Improving a nanobody against Q9YBD5 by substitution

The target was the protein with UniProt accession Q9YBD5, with this sequence: MEGEGLLVRKIRSGVVIDHIPPGRAFTMLKALGLLPPRGYRWRIAVVINAESSKLGRKDILKIEGYKPRQRDLEVLGIIAPGATFNVIEDYKVVEKVKLKLPEESQGVLRCPNPTCITRKEREKAVSKMVLVSQDPPAYRCVYCGTTVMGDEIHDLISP

The starting binder was a nanobody (VHH) of 119 residues: EVQLVESGGGVVQPGGSLRLSCAASGFIFSDYAMSWVRQAPGKGPEWVSSIYSSGGRTLYADSVKGRFTISRDNSKNTLYLQMNSLRPEDTALYYCAKDFYSWEKFDYSSQGTLVTVSS

A model of the two together, with the target as the first chain:
């Protein structure tokens, strides 16, 4: 071994999300619809509170055979901006993406204000939340001006 | 199975106070925002208040702002609504709901807790 052994075996194909801030791996699974019972279709490994030279501590998520949609990348970027998203083929990283907060969210982050025009089914207005701060993360509804920041943004992800 | 059990309703005079509770099970309570919704006789559901999963921020309908206080205890999986300065128009069946959004498809099958404000 060229050092310490791997906490979880390498996957042949799928996705590895590394450098996840501690405590957010299950939030990602929930938001992607991958928790049991739905998630039993994929082989999933979750490493909680691993050592990280970059973060001190991190979570790691490995999903064998998973092929993410563009919406999934947006959701993941909202939950763990700065995490490393790796596409794996034949045991090798073939694509590496740094997750980031999307500048805009349409339909993924819903406005929490029940009187917002986007909450009225009759009006057919799709939610639009725009990024107004990176640190702390903050989004503002373009229709009613409601602003949400920090971990509370995760409460706005549509089921 | 998600279960929400409301309690604390009763009959009270105008100006009185009540504290409603909602005991939650079947999901990770601390991961979800929560809401209170009410339904007066002969009317559709009306949103009352919501609270973020952290308990750090709250939202209120204009009709209850300043009189009602929503809170939660994530260690007890319990949501609360402190209702002060009650008025006859607050008479309704009160329900709790998971997240900001699920009350929009409100289903009368929930029991709720009845609050009656009359002299």
């Amino acid at each position: 071994m060229e050092g310490e052994g791997l906490l979880v075996r390498k996957i042949r194909s799928g996705v590895v999300i590394d450098h996840i801030p501690p405590g957010r791996a299950f939030t990602m699974l929930k938001a992607l619809g991958l928790l049991p019972p739905r998630g039993y279709r994929w082989r999933i490994a979750v490493v909680i509170n691993a050592e990280s030279s970059k973060l001190g501590r991190k979570d790691i998520l490995k999903i064998e055979g998973y092929k993410p949609r563009q919406r999934d990348l947006e959701v993941l970027g909202i939950i763990a901006p700065g995490a490393t998203f790796n596409v794996i083929e034949d045991y090798k990283v073939v694509e590496k993406v740094k997750l980031k907060l999307p500048e805009e969210s349409q339909g993924v982050l819903r406005c929490p204000n029940p009187t917002c025009i986007t909450r009225k089914e009759r009006e057919k207005a799709v939610s639009k939340m725009v990024l107004v701060s990176q640190d702390p993360p903050a989004y503002r509804c373009v229709y009613c001006g409601t602003t949400v920041m920090g971990d509370e943004i995760h409460d706005l992800i549509s089921p | 199975e998600v279960q929400l059990v409301e309690s604390g309703g009763g009959v009270v005079q105008p100006g009185g106070s009540l504290r409603l509770s909602c005991a939650a099970s079947g999901f990770i309570f601390s991961d979800y925002a929560m809401s209170w919704v009410r339904q007066a006789p002969g009317k559709g559901p009306e949103w009352v208040s919501s609270i973020y999963s952290s308990g750090g921020r709250t939202l209120y309908a204009d009709s209850v702002k300043g009189r009602f206080t929503i809170s939660r205890d994530n260690s007890k999986n319990t949501l609360y609504l402190q209702m002060n300065s009650l008025r006859p128009e607050d008479t309704a069946l009160y329900y709790c709901a998971k997240d900001f959004y699920s009350w929009e498809k409100f289903d009368y099958s929930s029991q709720g807790t009845l609050v009656t404000v009359s002299s």

The site on the target comprised F26, T27, K30, R119, E152, D155 and L156 in helices, T147 and V148 in a strand, and L35, P36, R110, C111, P112, P114 and E121 in loops. Numbering runs sequentially along each chain and follows no antibody scheme. All structures, and all verdicts on whether binding rose, fell or held, were computed rather than measured. In each round a script made substitutions in the best design so far, called the incumbent.

Round 1 made I28→L and D31→E in the binder's first complementarity-determining loop, CDR1. It seemed that the pair left predicted affinity far higher. The starting nanobody could not be placed on the target with confidence, but now L28 rested against the target's F26. E31 lay against the target's F26 and T27, hydrogen-bonded to T27 and made a backbone hydrogen bond to K30. Glutamate's longer reach may have helped, as may leucine's different branching, but their effects were not separated. This design became the incumbent.

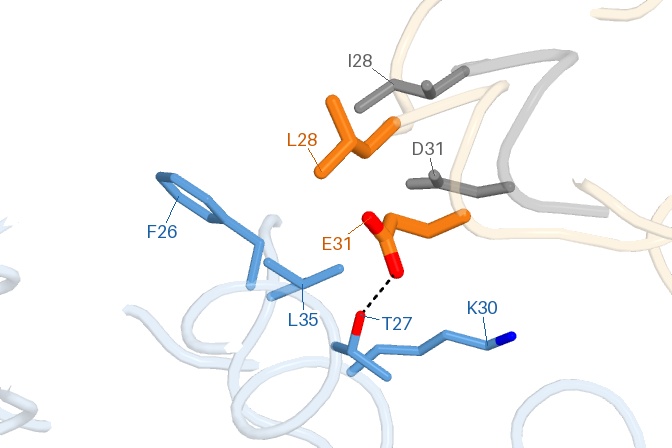
D31→E and I28→L near target residues F26, T27, K30 and L35, with old side chains in gray, new ones in orange and the target's residues in blue. Throughout, dashed lines are the polar contacts of just the one model drawn; only those that persist from model to model count as bonds in the text.

Round 2 tried L28→I with S102→V in CDR3, and the pair appeared to hurt modelled binding. Isoleucine leaned on the target's L35 instead of F26, while V102 only grazed the target's R119, where serine had held no stable contact. The binder also lost the packing of E31 on the target's T27 and of W103 on its P114. Isoleucine branches close to the backbone and may fit F26 less well, though valine could have shared the blame. The incumbent stayed.

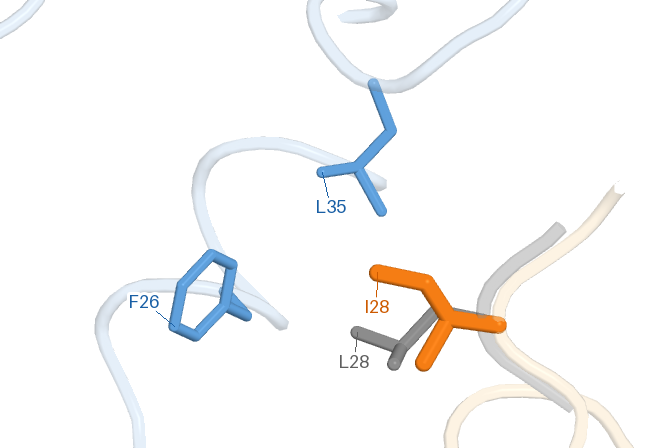
L28→I with the target's F26 and L35.

Round 3 combined R57→L in CDR2 with W103→T and E104→N in CDR3. The mutant was expected to bind far less avidly than the incumbent. R57 had formed a salt bridge with the target's E152, while W103 and E104 had rested on the target's P114 and E121, respectively. With both charges and the large ring removed, the binder no longer had a reliable position on the target. No single substitution could be blamed, and all were dropped.

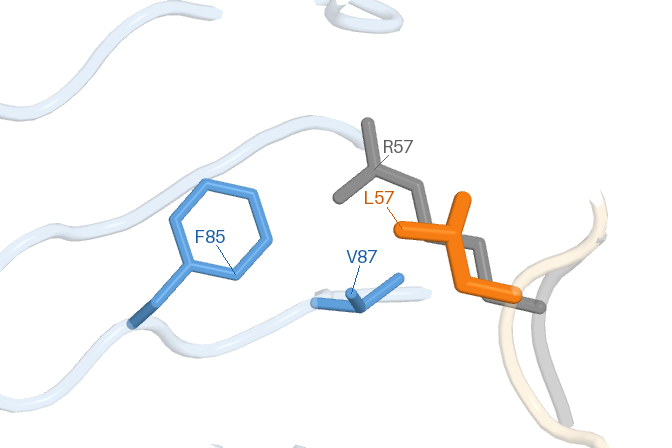
R57→L with the target's F85 and V87, the old binder superimposed on the new pose.

Round 4 made S53→I, W103→I and E104→R, which seemed to leave computed affinity far lower. In CDR2, S53 had been hydrogen-bonded to the target's D155 through both backbone and side chain, and isoleucine has no hydroxyl to offer. The other substitutions shrank the side chain on the target's P114 and reversed the charge beside its E121. Any of these could have mattered, but the new complex was too uncertain for its contacts to be read. The incumbent was retained.

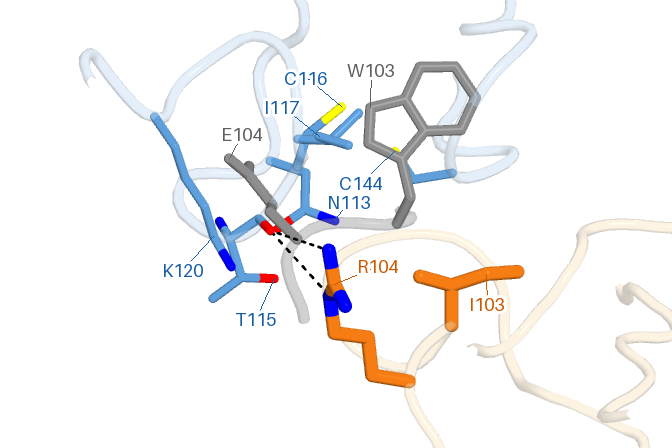
E104→R and W103→I with the target's N113, T115, C116, I117, K120 and C144, the old binder superimposed on the new pose.

Round 5 introduced L28→W, F106→H and Y108→R, a set that appeared to help predicted binding. Leucine had reached only the target's F26, whereas tryptophan spread across F26, L35 and P36, a nonpolar patch suited to a broad ring. Binder positions 106 and 108 had no lasting target contact before or after, so W28 was the most visible explanation, though it was never tested alone. The gain came even though the binder's W103 stopped packing against the target's P114. All three substitutions were carried forward.

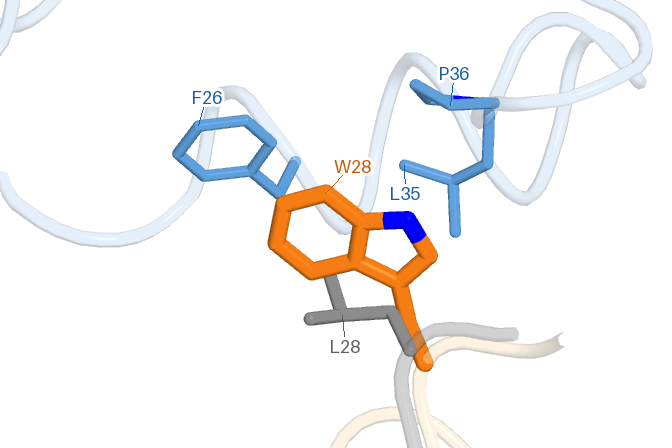
L28→W with the target's F26, L35 and P36.

Round 6 tested F27→S, H106→F and D107→S. This mutant was predicted to bind less avidly than the incumbent. None of these binder positions held the target steadily in either design, so the contacts did not explain the loss. The replaced residues may have supported the shapes of CDR1 and CDR3. The mutant was set aside.

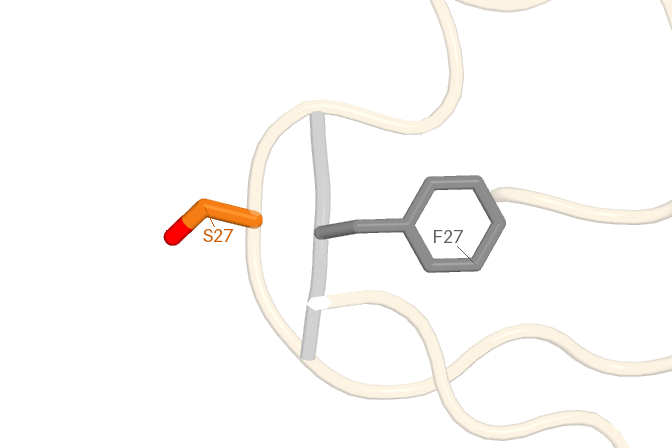
F27→S, with the old binder superimposed on the new pose and no target residue near enough to draw.

Round 7 made G26→E at the start of CDR1, which seemed to leave predicted affinity about where it was. Glycine had only brushed the target's P37, and glutamate did no more. The added charge apparently found no partner, and G26 stayed.

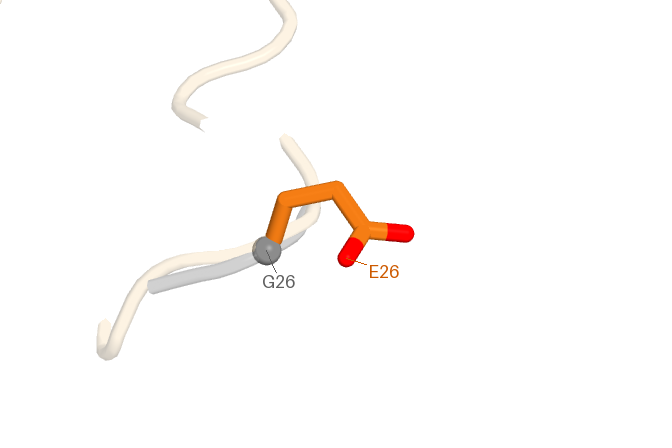
G26→E, with no target residue near enough to draw.

Round 8 paired S54→K in CDR2 with K105→R in CDR3, and they appeared to help modelled binding slightly. S54 had lightly touched the target's E152, but K54 made no persistent contact, nor did either residue at position 105. A positive charge near the target's acidic E152 and D155 might offer some attraction at a distance, but no direct contact accounted for the gain. Both substitutions entered the incumbent.

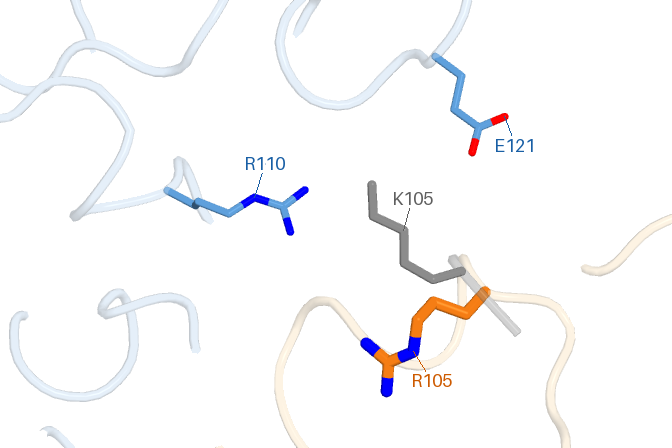
K105→R with the target's R110 and E121.

Round 9 applied K54→S, R105→K and H106→T. The mutant was expected to bind less avidly than the incumbent. These positions had no stable target contacts before or after, leaving the cause unclear. Undoing round 8 plausibly cost a little, and replacing H106 may have cost the rest, which would agree with round 6. Nothing was carried forward.

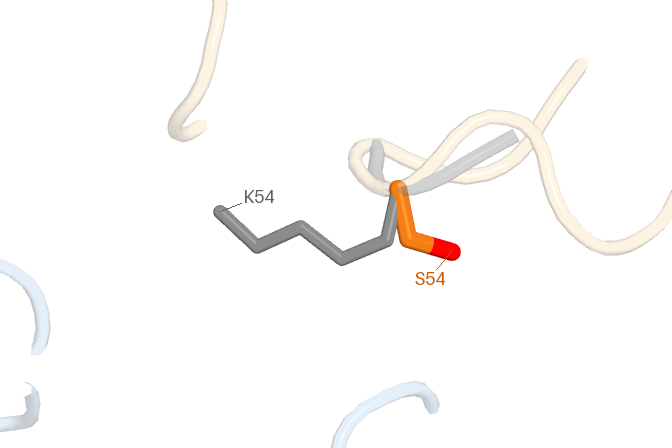
K54→S, with no target residue close enough to show.

Round 10 made K54→S and R105→K together with K98→A, at the base of CDR3. It seemed that these left predicted affinity far lower. None of the three positions gripped the target in either design, yet contacts shifted elsewhere. The binder's E31, Y52 and F100 lost their packing against the target's T27, V148 and D155, respectively, while its D99 gained a salt bridge to the target's R110. Since the two reversions only undid a slight gain, K98→A was the likely main cause, perhaps because lysine helped hold CDR3 in shape. The incumbent stood.

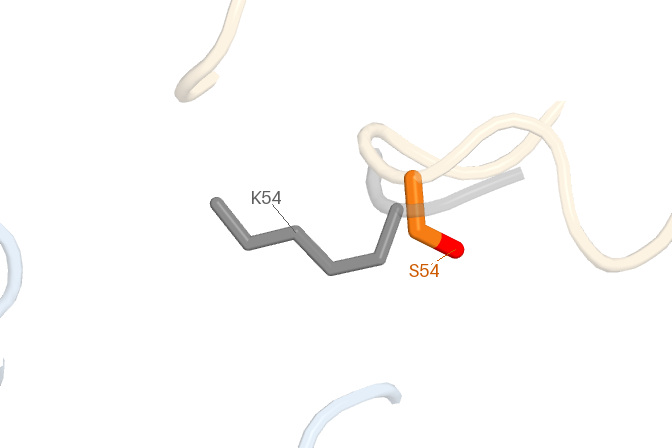
K54→S in the round 10 design, with no target residue close enough to show.

Round 11 tried G55→S in CDR2, which looked roughly neutral for computed binding. Glycine had made no regular contact, whereas serine lay against the target's E152 and hydrogen-bonded to it. The binder's A33 also gained a backbone hydrogen bond to the target's D155, but its R57 lost a hydrogen bond to the backbone of the target's T147. The gains and the loss may have cancelled, and G55 was kept.

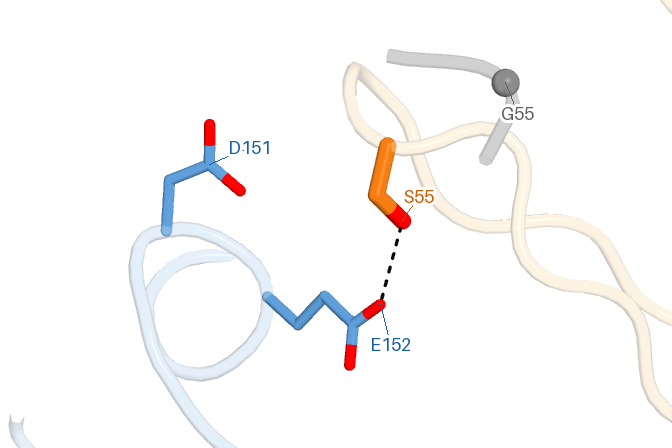
G55→S with the target's D151 and E152, the old binder superimposed on the new pose.

Round 12 combined K54→S, G55→S and R105→K. The mutant was predicted to bind slightly less avidly than the incumbent. S55 again bonded to the target's E152, with the same gain at the binder's A33 and loss at its R57. S54 merely skimmed the target's D151, E152 and D155, and position 105 still had no steady partner. Because G55→S alone had been neutral, the small decline pointed to the reversal of round 8. The incumbent was unchanged.

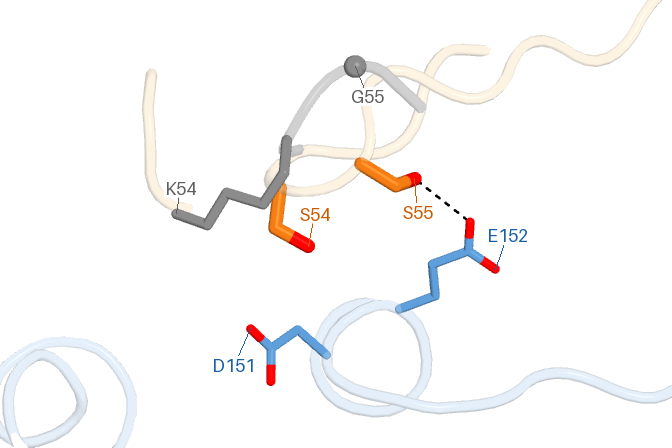
K54→S and G55→S with the target's D151 and E152.

Round 13 made L59→M just beyond CDR2, and this seemed to leave predicted affinity slightly higher. Leucine had scarcely reached the target's P112, while methionine settled against it. The longer, more flexible side chain probably closed a small gap to the nonpolar proline ring. As the only substitution, it could be credited with the gain, and it joined the incumbent.

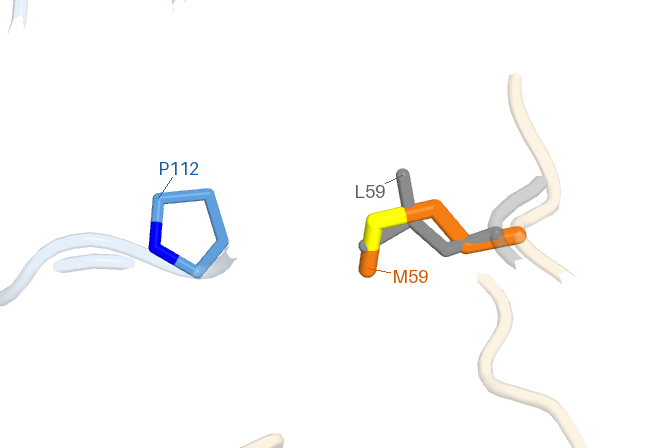
L59→M with the target's P112.

Round 14 tested Y32→E in CDR1, which appeared to make little difference to modelled binding. Tyrosine had lain along the target's K30, and glutamate kept that packing while adding a salt bridge. Elsewhere, the binder's K98 came close to the like-charged R38 of the target, and its E104 traded a salt bridge with the target's R110 for one with R122. The new repulsion may have offset the new attraction. Y32 remained.

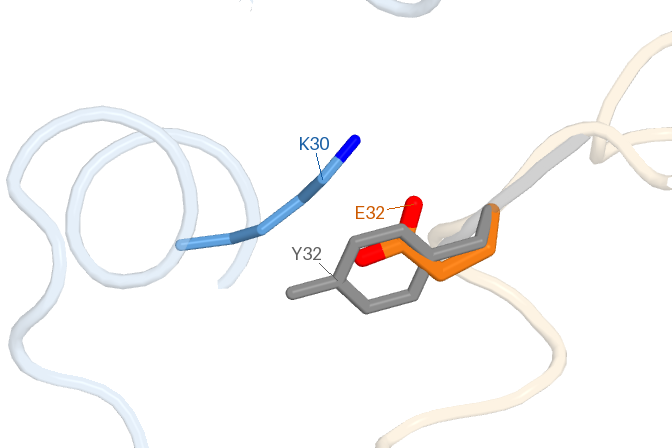
Y32→E with the target's K30.

Round 15 made F100→N in CDR3. The mutant was expected to bind far less avidly than the incumbent. Phenylalanine had nestled against the target's P112, D155 and L156 and made a backbone hydrogen bond to R119, whereas asparagine only hydrogen-bonded to R110. The binder's M59 slid from the target's P112 to P114, its Y101 lost a hydrogen bond to the R110 backbone, and its E31 stopped packing against T27. New polar links from the binder's A33 and D99 to the target's D155 and R110 did not compensate. The ring apparently anchored the surrounding interface, and F100 was retained.

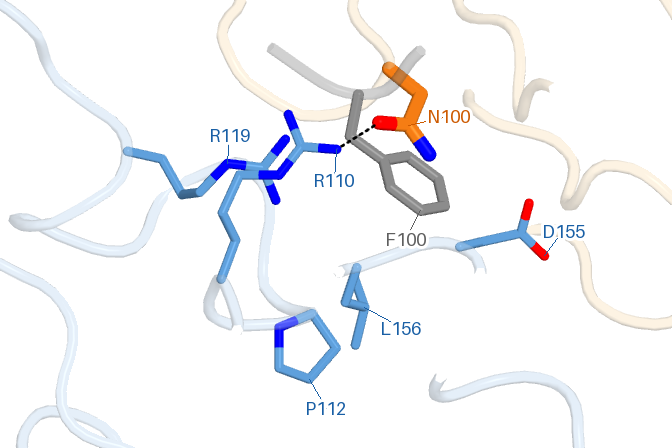
F100→N with the target's R110, P112, R119, D155 and L156.

Round 16 applied K54→T, G55→S and R105→K, which seemed to leave predicted affinity essentially where it was. S55 once more met the target's E152 with packing and a hydrogen bond. T54 gained a faint touch on the target's D155, position 105 stayed without a stable contact, and the binder's E31 lost its packing against the target's T27. Threonine may suit position 54 a little better than serine did in round 12, but the designs also differed at position 59. The incumbent held.

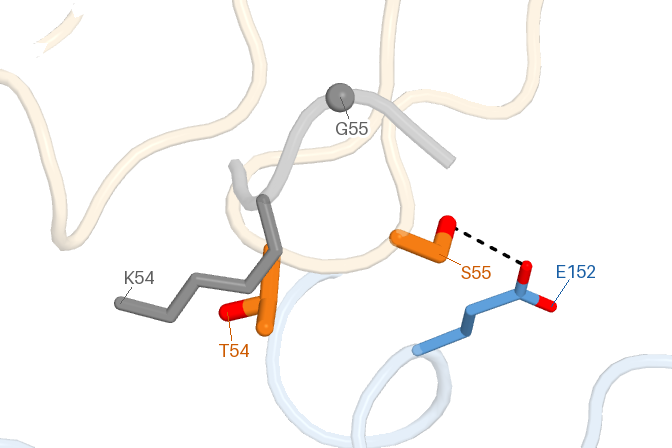
G55→S and K54→T with the target's E152, the old binder superimposed on the new pose.

The best design overall came from round 13 and carried I28→W, D31→E, S54→K, L59→M, K105→R, F106→H and Y108→R. It was predicted to bind far better than the starting nanobody, through a confidently modelled interface. Its sequence was: EVQLVESGGGVVQPGGSLRLSCAASGFWFSEYAMSWVRQAPGKGPEWVSSIYSKGGRTMYADSVKGRFTISRDNSKNTLYLQMNSLRPEDTALYYCAKDFYSWERHDRSSQGTLVTVSS

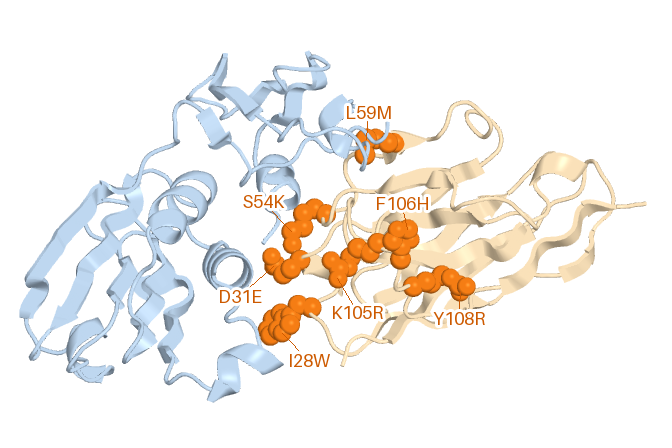
The whole final complex, with the target in pale blue, the binder in pale orange and the side chains that differ from the start as orange spheres.

Against this target, the predictions favored a binder that covered two nonpolar patches. The target's P112 and L156 called for an aromatic ring at binder position 100, with methionine at 59 adding a little against P112. The target's F26, L35 and P36 were best covered by tryptophan at 28, alongside a glutamate at 31 bonded to T27 and K30, although each arrived with other substitutions. The binder's W47 added packing against the target's P114, and its Y52 against V148, E152 and D155.

Around those patches, the favored design matched the target's charges. The binder's R57 paired with the target's E152, its small S53 hydrogen-bonded to D155, and its Y101 and acidic E104 engaged R110 and R119. The predictions disfavored a small polar residue at 100 and the combinations that replaced S53 or R57 along with W103 and E104. They also favored keeping K98, more tentatively H106, and by a slight margin the K54 and R105 pair, although none held the target directly. An extra hydrogen bond at 55 or salt bridge at 32 brought no predicted gain, so a new contact was best judged together with whatever shifted around it.